User: The target is an acyl-CoA synthetase from Vibrio, possibly just one domain of it: MKALITILCMFFAFTATAGERMVQNNKKLYSDTFASKEEAINAGFNMYDSLASANDNQLRWKLNPTGQSVVGHSMNVESAQVRVEEVPVSRGTVEYRAIVDVDFNYRVNEDGR

The starting binder is a nanobody: QVQLVESGGGLVQAGDSLRLSCAASGRTSSLNHMAWFRQAPGKEREFVAAINWSKSLKYYADSVRGRFTISKDNAKNTVNLRMNSLKSEDTAIYYCAASRDSSIRSIVNPESEYYWGQGTQVTVSS

In silico complex, binder last:
Amino acid sequence: MKALITILCMFFAFTATAGERMVQNNKKLYSDTFASKEEAINAGFNMYDSLASANDNQLRWKLNPTGQSVVGHSMNVESAQVRVEEVPVSRGTVEYRAIVDVDFNYRVNEDGR
Amino acid sequence: QVQLVESGGGLVQAGDSLRLSCAASGRTSSLNHMAWFRQAPGKEREFVAAINWSKSLKYYADSVRGRFTISKDNAKNTVNLRMNSLKSEDTAIYYCAASRDSSIRSIVNPESEYYWGQGTQVTVSS
Repeated sequence: MKALITILCMFFAFTATAGERMVQNNKKLYSDTFASKEEAINAGFNMYDSLASANDNQLRWKLNPTGQSVVGHSMNVESAQVRVEEVPVSRGTVEYRAIVDVDFNYRVNEDGR
Repeated sequence: QVQLVESGGGLVQAGDSLRLSCAASGRTSSLNHMAWFRQAPGKEREFVAAINWSKSLKYYADSVRGRFTISKDNAKNTVNLRMNSLKSEDTAIYYCAASRDSSIRSIVNPESEYYWGQGTQVTVSS
């Protein structure tokens, strides 16, 4: 009797710890190409500002986290870094685009364990 | 009326770590960003790192990315800069700055409207 009750309590304890877990992720966002570095830098800064002002739904759309059930209002951008790269568009001609490197986290439900 | 006081500067060897702190006081509720800038002898003041106050979103200059970490402590109204793998090129006066501006373009520009601290010297010797 006591041994069966103890086993049941251990199973209940494991289910009582089920819940949310944090997921760490990263993604690169790309701008269109531009004729000048200044235009590309500005596009990158606009993308950064968009991340800084975004609500949870906008972040989920922009960052499109793959996997399990994302917990509502849990999207968090930790850092975003802007750099510019050259893009050769023809012989002797380059354009520029911004790359925004995003580190972010969110919580997911631990369903079906 | 915002006052900023930096601390934690000093003389270290290349490869060492150092932690700077900036305490903010006064009317801090309207601040949007806190930032670190630095000025080496004979050079212009340059952006180092920034943190968005409400979302804790961070931004770094390329020269410090991966080596420096900015963080904040809301309870103490402090912003910290952890500087790892220091190089001689990191020798500068480091300034804490605070802004009401939300635009990253303005935040990375040393000519933007900032509240400024007095600066703390960091010297990295070989």

Where do they meet?

Expert: The site spans a target helix carrying Phe45, Tyr48, Asp49 and Ala52, and a strand running from Val77 to Val82. The binder's CDR2 lies along the strand and reaches the helix, while CDR3 rests on the helix. Numbering is sequential along each chain, with no antibody scheme. All structures and binding effects here are computational predictions, not experimental measurements.

User: What do K55R and I104F do? Binder Lys55 touches target Ala52 and hydrogen-bonds to the Ala54 backbone. Binder Ile104 lies against target Phe45 and Tyr48, with a backbone hydrogen bond to Asp49.

Expert: The pair gives a large predicted loss. Arg55 bonds to the backbone of target Ala52 and Ala54, and Phe104 keeps the isoleucine's partners, so the contacts don't explain the drop. The starting design remains the current lead.

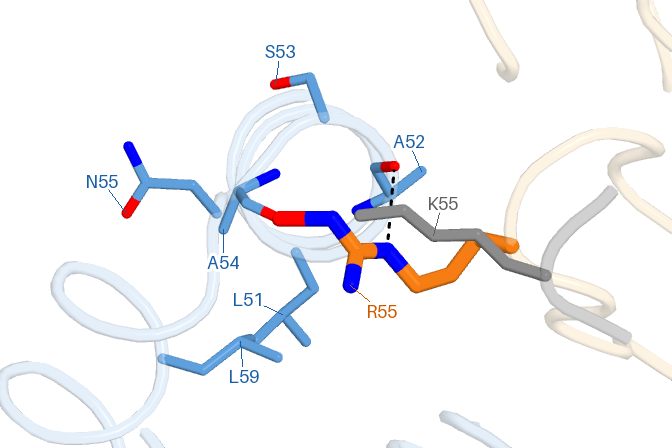
K55R near target Ala52 and Ala54, with the old side chain gray, the new one orange and target residues blue. Only one of the repeated predictions is pictured each time, with dashes for its possible hydrogen bonds; the discussion ignores those that don't recur across predictions.

User: What about S56G, S102D and S103A? Binder Ser56 grazes target Glu78, and the other two serines graze target Asp49.

Expert: Predicted binding is essentially unchanged, and the edits are not kept. Gly56 brushes target Val77 and Glu78, while Asp102 and Ala103 only skim target Asp49. Such marginal contacts probably contribute little either way.

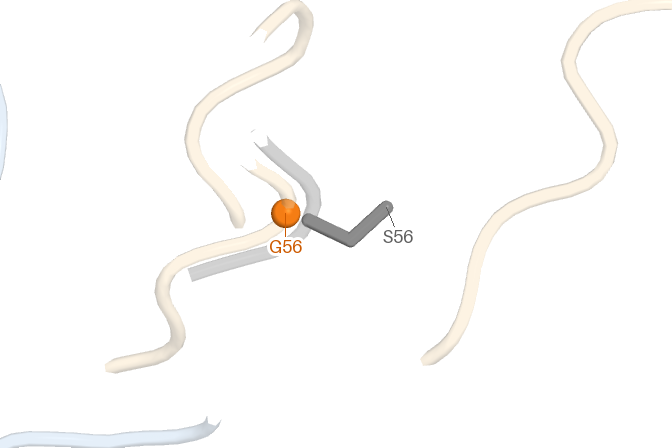
Close-up of S56G, with no target residue near enough to be drawn.

User: And N52S with S103L? Binder Asn52 has no stable contact with the target, and Ser103 just reaches target Asp49.

Expert: This variant outperforms in silico and becomes the current lead. Ser52 still makes no lasting contact, but Leu103 settles against target Asp49. The longer side chain may bury more of the helix surface, though neither edit is tested alone.

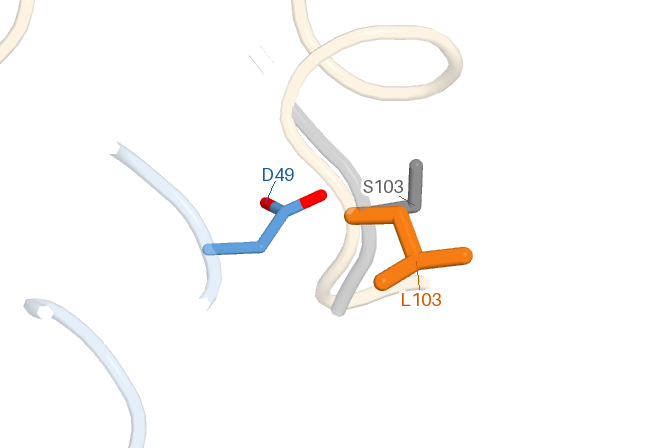
S103L beside target Asp49.

User: How do I104F and S106T fare on that lead? Binder Ile104 contacts target Phe45, Tyr48 and Asp49, while Ser106 has no regular partner.

Expert: Predicted binding is sharply reduced, so both are dropped. Phe104 meets target Asn42 and Phe45 but gives up Tyr48 and the bond to Asp49, and Thr106 gains no partner. Binder Leu103 also leaves target Asp49, suggesting that CDR3 is displaced.

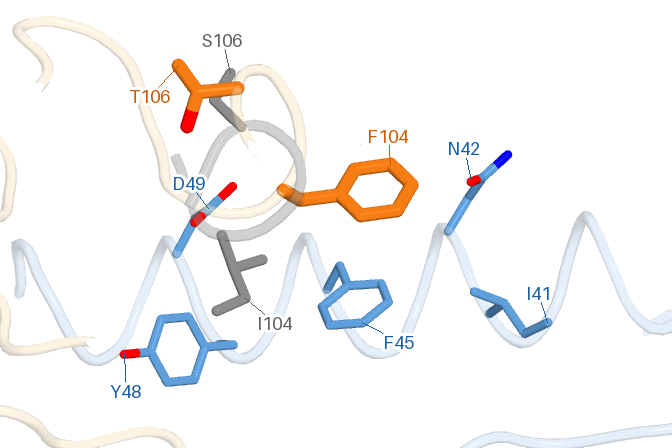
I104F and S106T, with target Ile41, Asn42, Phe45, Tyr48 and Asp49.

User: What happens with Y59I, L103K and R105I? Binder Tyr59 spans target Tyr48, Ala80, Gln81 and Val82. Leu103 touches target Asp49, and Arg105 target Phe45.

Expert: The variant is expected to be a much weaker binder. Ile59 gains target Phe45 but loses Gln81. Lys103 touches target Asp49 without forming a salt bridge, and Ile105 meets target Asn42, Phe45 and Asp49. Binder Lys58 loses its backbone bond to target Glu78, so a disturbed pairing with the strand may contribute.

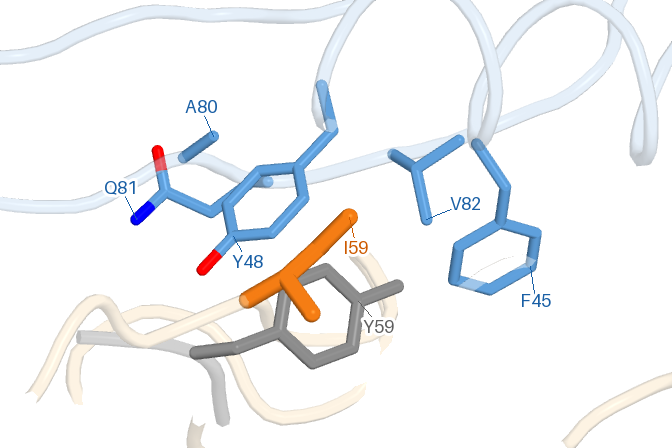
Y59I among target Phe45, Tyr48, Ala80, Gln81 and Val82.

User: Suppose the edits are S56R and Y59F. Binder Ser56 skims target Glu78, and Tyr59 bridges the target's helix and strand.

Expert: The predicted loss is large, and no reliable binding arrangement emerges. Phenylalanine lacks the tyrosine hydroxyl, while arginine adds bulk and charge beside the strand. Either could matter, but there are no dependable contacts to judge by.

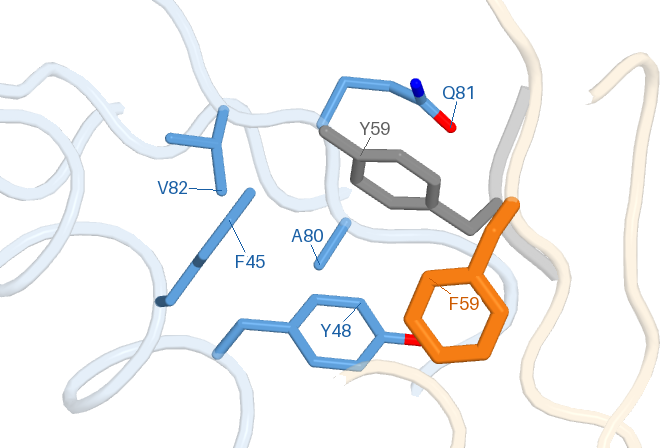
Y59F laid onto the earlier design's pose, near target Phe45, Tyr48 and Ala80 to Val82.

User: What of L57I, I104V and R105Q? Binder Leu57 nestles among target Tyr48, Ala52, Val77 and Ser79. Ile104 contacts target Phe45, Tyr48 and Asp49, and Arg105 leans on Phe45.

Expert: This one underperforms in silico, and the current lead stands. Ile57 adds target Leu51 and a backbone bond to Tyr48. Val104 trades target Tyr48 for Asn42 and Asn46, and Gln105 disengages. The salt bridge from binder Arg65 to target Asp101 also goes. These losses may outweigh the additions.

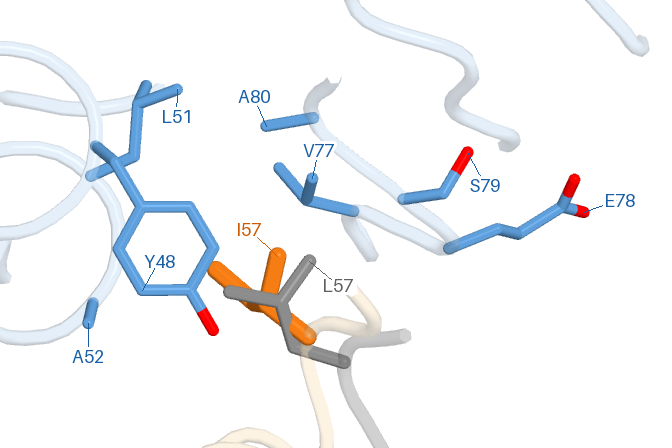
L57I among target Tyr48, Leu51, Ala52 and Val77 to Ala80.

User: And S56G with L57F? Binder Ser56 is only just in reach of target Glu78, while Leu57 sits between target Tyr48, Ala52, Val77 and Ser79.

Expert: Predicted binding is greatly reduced. Gly56 makes no stable contact and Phe57 adds target Leu51 and Ala80, but binder Lys58 loses its backbone bonds to target Glu78 and Ala80. Since S56G was tolerated in an earlier variant, the ring is the likelier cause, perhaps wedging CDR2 off the strand.

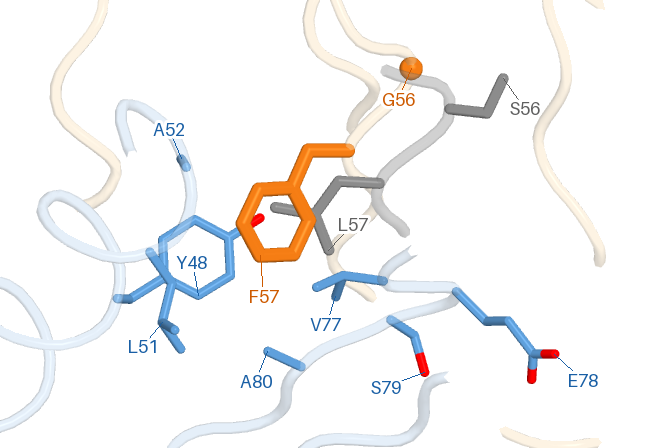
L57F and S56G, with target Tyr48, Leu51, Ala52 and Val77 to Ala80.

User: How about K55L, S56R and Y59F? Binder Lys55 bonds to the backbone of target Ala52 and Ala54. Ser56 grazes target Glu78, and Tyr59 covers target Tyr48 and Ala80 to Val82.

Expert: The variant badly underperforms in silico, with no trustworthy placement on the target. Leucine's side chain cannot donate hydrogen bonds as lysine's does. However, S56R and Y59F already fare poorly without it, so its own effect is unclear.

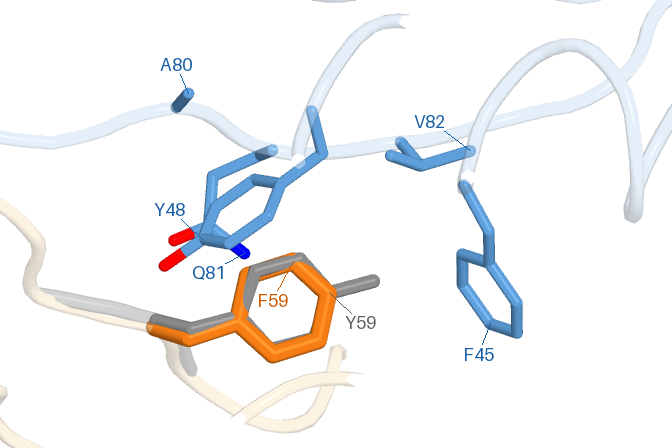
Y59F superimposed on the earlier design's pose, beside target Phe45, Tyr48 and Ala80 to Val82.

User: What comes of K55N, L57M and Y59V? Binder Lys55 reaches the backbone of target Ala52 and Ala54, while Leu57 and Tyr59 both link target Tyr48 to the strand.

Expert: A much weaker binder is expected, and its position on the target is uncertain. Asparagine has less reach than lysine, methionine is more flexible than leucine, and valine is far smaller than tyrosine. Together they may leave CDR2 poorly anchored.

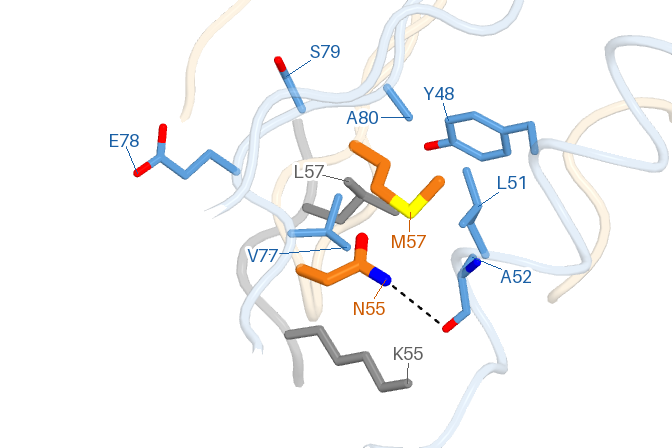
L57M and K55N, with target Tyr48, Leu51, Ala52 and Val77 to Ala80.

User: What if the edits are L57I and L103I? Binder Leu57 touches target Tyr48, Ala52, Val77 and Ser79, and Leu103 rests on target Asp49.

Expert: They bring a large predicted loss. Ile57 loses target Tyr48, which Ile103 only grazes. Binder Ile104 also loses its bond to target Asp49, and Arg105 leaves target Phe45. Isoleucine branches closer to the backbone than leucine, which may make this pair sit awkwardly against the helix.

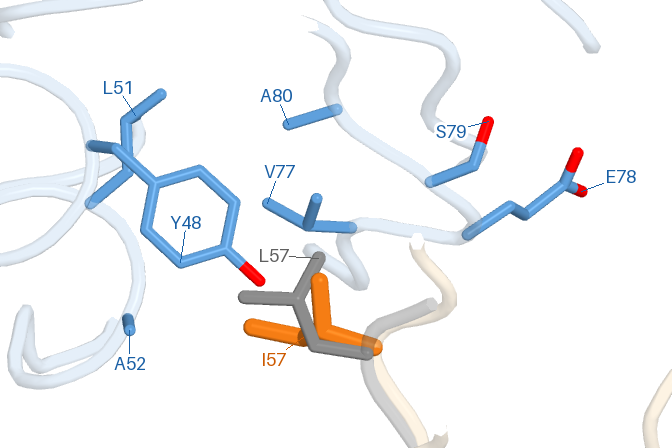
L57I beside target Tyr48, Leu51, Ala52 and Val77 to Ala80.

User: And L57I with R105A? Binder Leu57 lies between the target's helix and strand, and Arg105 against target Phe45.

Expert: Predicted binding is reduced, so the current lead holds. Ile57 adds target Leu51 and a backbone bond to Tyr48, but Ala105 has no steady partner. This resembles the variant containing R105Q, down to the lost salt bridge from binder Arg65 to target Asp101. Uncovering target Phe45 may cost something, though L57I is present in both.

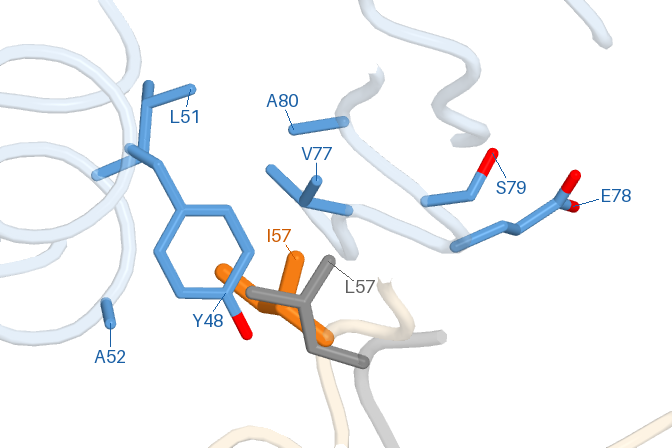
L57I, with target Tyr48, Leu51 and Ala52 and the stretch from Val77 to Ala80.

User: What do Y59H and L103H do? Binder Tyr59 contacts target Tyr48 and Ala80 to Val82, and Leu103 contacts target Asp49.

Expert: The result is a steep predicted loss. His59 touches target Phe45, Tyr48, Gln81 and Val82 and bonds to the Ala80 backbone, while His103 bonds to target Asp49. The new hydrogen bonds may not repay the cost of placing a smaller, more polar ring at 59 on a largely hydrophobic patch.

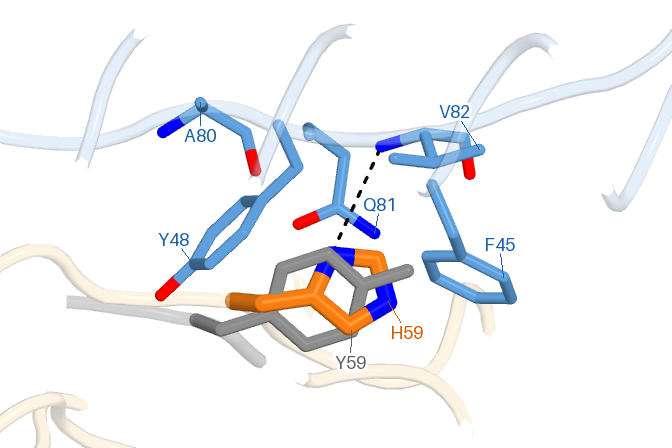
Y59H near target Phe45, Tyr48, Ala80, Gln81 and Val82.

User: How do K58H and I104V perform? Binder Lys58 pairs its backbone with target Glu78 and Ala80, and Ile104 contacts target Phe45, Tyr48 and Asp49.

Expert: They underperform heavily in silico, yielding no credible complex. Histidine could in principle make the same backbone bonds, so the cause is unclear. An earlier variant with I104V still docks, which casts some suspicion on K58H.

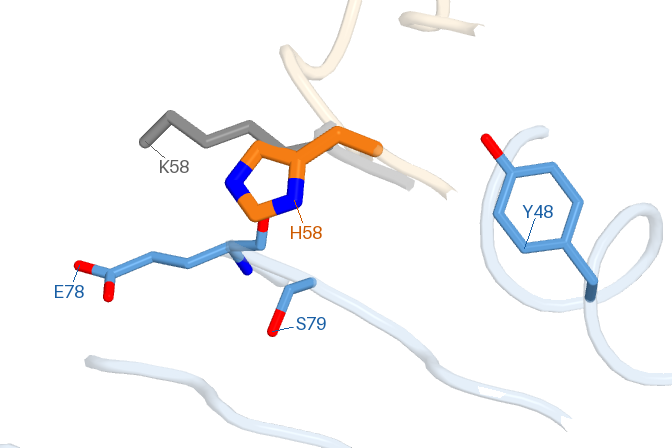
K58H near target Tyr48, Glu78 and Ser79.

User: What about K55L with S102H? Binder Lys55 bonds to the backbone of target Ala52 and Ala54, while Ser102 brushes target Asp49.

Expert: Predicted binding is far weaker, with no dependable pose. Each variant with an uncharged residue at 55 has ended this way, which suggests a need for a long hydrogen-bond donor, although each carries other edits too.

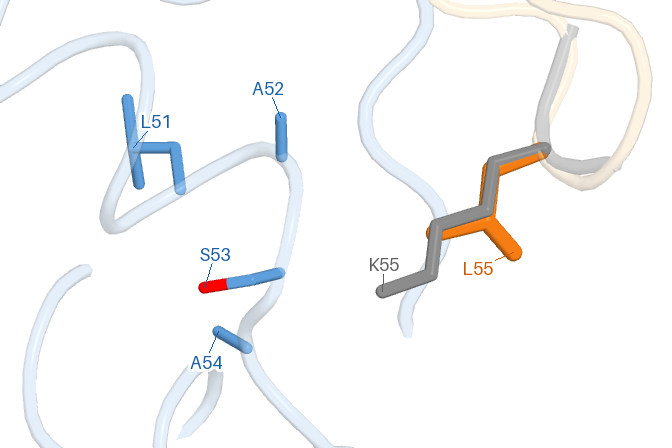
K55L laid onto the earlier design's pose, beside target Leu51 to Ala54.

User: And S54P, K55R and I104F? Binder Ser54 has no stable contact, Lys55 engages target Ala52 and Ala54, and Ile104 contacts target Phe45, Tyr48 and Asp49.

Expert: This is a predicted gain, and the variant becomes the current lead. Pro54 touches target Ser53. Arg55 bonds to target Ala52 and Ala54, lies against Leu59 and Val77, and forms a salt bridge with Asp56. Phe104 covers target Ile41, Asn42 and Phe45, and binder Ser52 now bonds to target Tyr48.

K55R and I104F fared badly on the starting design, so context matters. Proline may stiffen CDR2 in a shape that suits the arginine, but N52S and S103L are also present now.

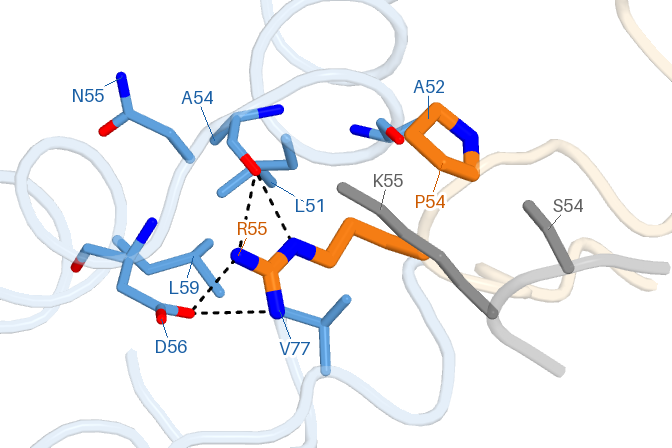
K55R and S54P, with target residues including Ala52, Ala54, Asp56, Leu59 and Val77.

User: From there, what do R55K and Y59L do? Binder Arg55 engages target Ala52, Ala54, Asp56, Leu59 and Val77. Tyr59 covers target Phe45, Tyr48 and Ala80 to Val82, bonding to the Val82 backbone.

Expert: The variant is expected to be a far weaker binder and is not kept. Lys55 retains only target Ala52 and Ala54, and Leu59 loses target Ala80 and the bond to Val82. Binder Ser52 also leaves target Tyr48. The arginine's broad charged tip and the tyrosine's ring and hydroxyl may both be missed.

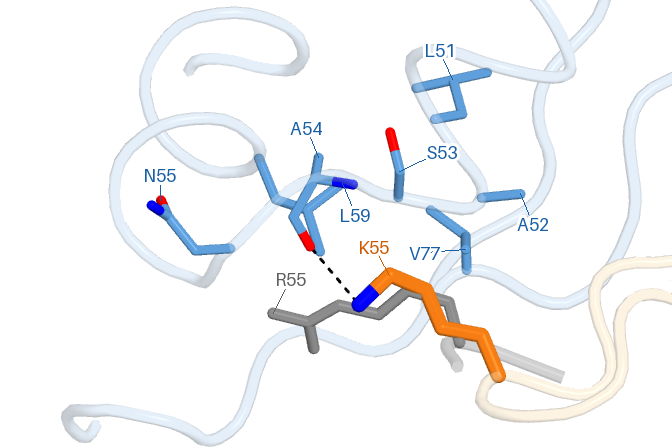
R55K near target Leu51 to Asn55, Leu59 and Val77.

User: What about P54Q and L103W? Binder Pro54 touches target Ser53, and Leu103 now lies against target Tyr48.

Expert: Predicted binding is strongly reduced. Gln54 only skims target Ala52 and Ser53, while Trp103 meets target Phe45 and Tyr48 and bonds through its backbone to Asp49. Binder Ser52 loses target Tyr48, and Arg55 loses its backbone bond to target Ala52. CDR2 may relax without proline, or tryptophan may shift the binder.

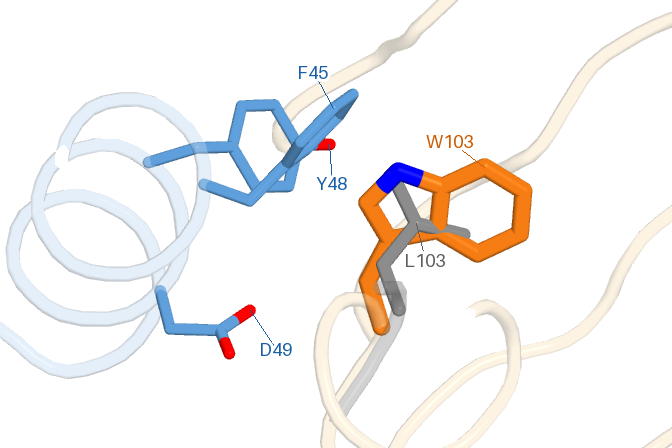
L103W beside target Phe45, Tyr48 and Asp49.

User: Which design comes out best overall?

Expert: The one carrying N52S, S54P, K55R, S103L and I104F, which has a confidently modelled interface and a large predicted gain over the start: QVQLVESGGGLVQAGDSLRLSCAASGRTSSLNHMAWFRQAPGKEREFVAAISWPRSLKYYADSVRGRFTISKDNAKNTVNLRMNSLKSEDTAIYYCAASRDSLFRSIVNPESEYYWGQGTQVTVSS

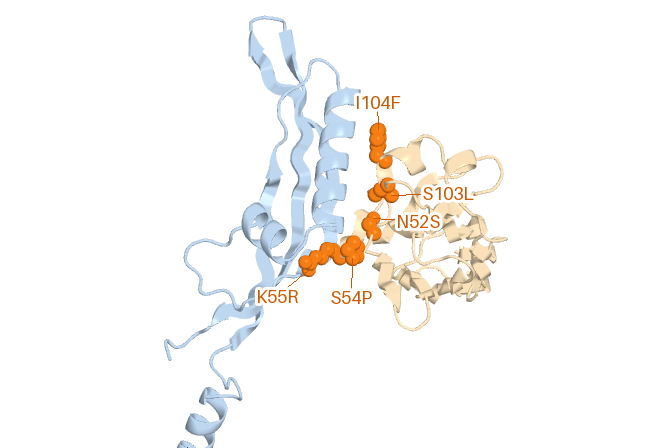
The final complex, with the target pale blue, the binder pale orange and side chains that differ from the start as orange spheres.

User: So what does this target want from a binder?

Expert: The predictions favor a CDR2 whose backbone pairs with the target strand, through binder Lys58 to target Glu78 and Ala80, supported by binder Tyr60 and Arg65 at target Gln81. On either side of Lys58, they favor leucine at 57 and tyrosine at 59, filling the hydrophobic space between target Tyr48 and the strand.

They also favor binder Arg55 reaching target Asp56 and the nearby backbone, in company with rigid Pro54 and small, polar Ser52. In CDR3, hydrophobic Leu103 and Phe104 cover the target helix from Ile41 to Tyr48, although Phe104 succeeds only alongside Pro54 and Arg55.

The changes to avoid, as modelled, are uncharged residues at binder position 55, aromatic bulk or isoleucine at 57, and replacement of Lys58 or Tyr59. Extra contacts seem to help little when they disturb the strand pairing. Every variant combines edits, so these preferences are firmer for the combinations than for any single residue.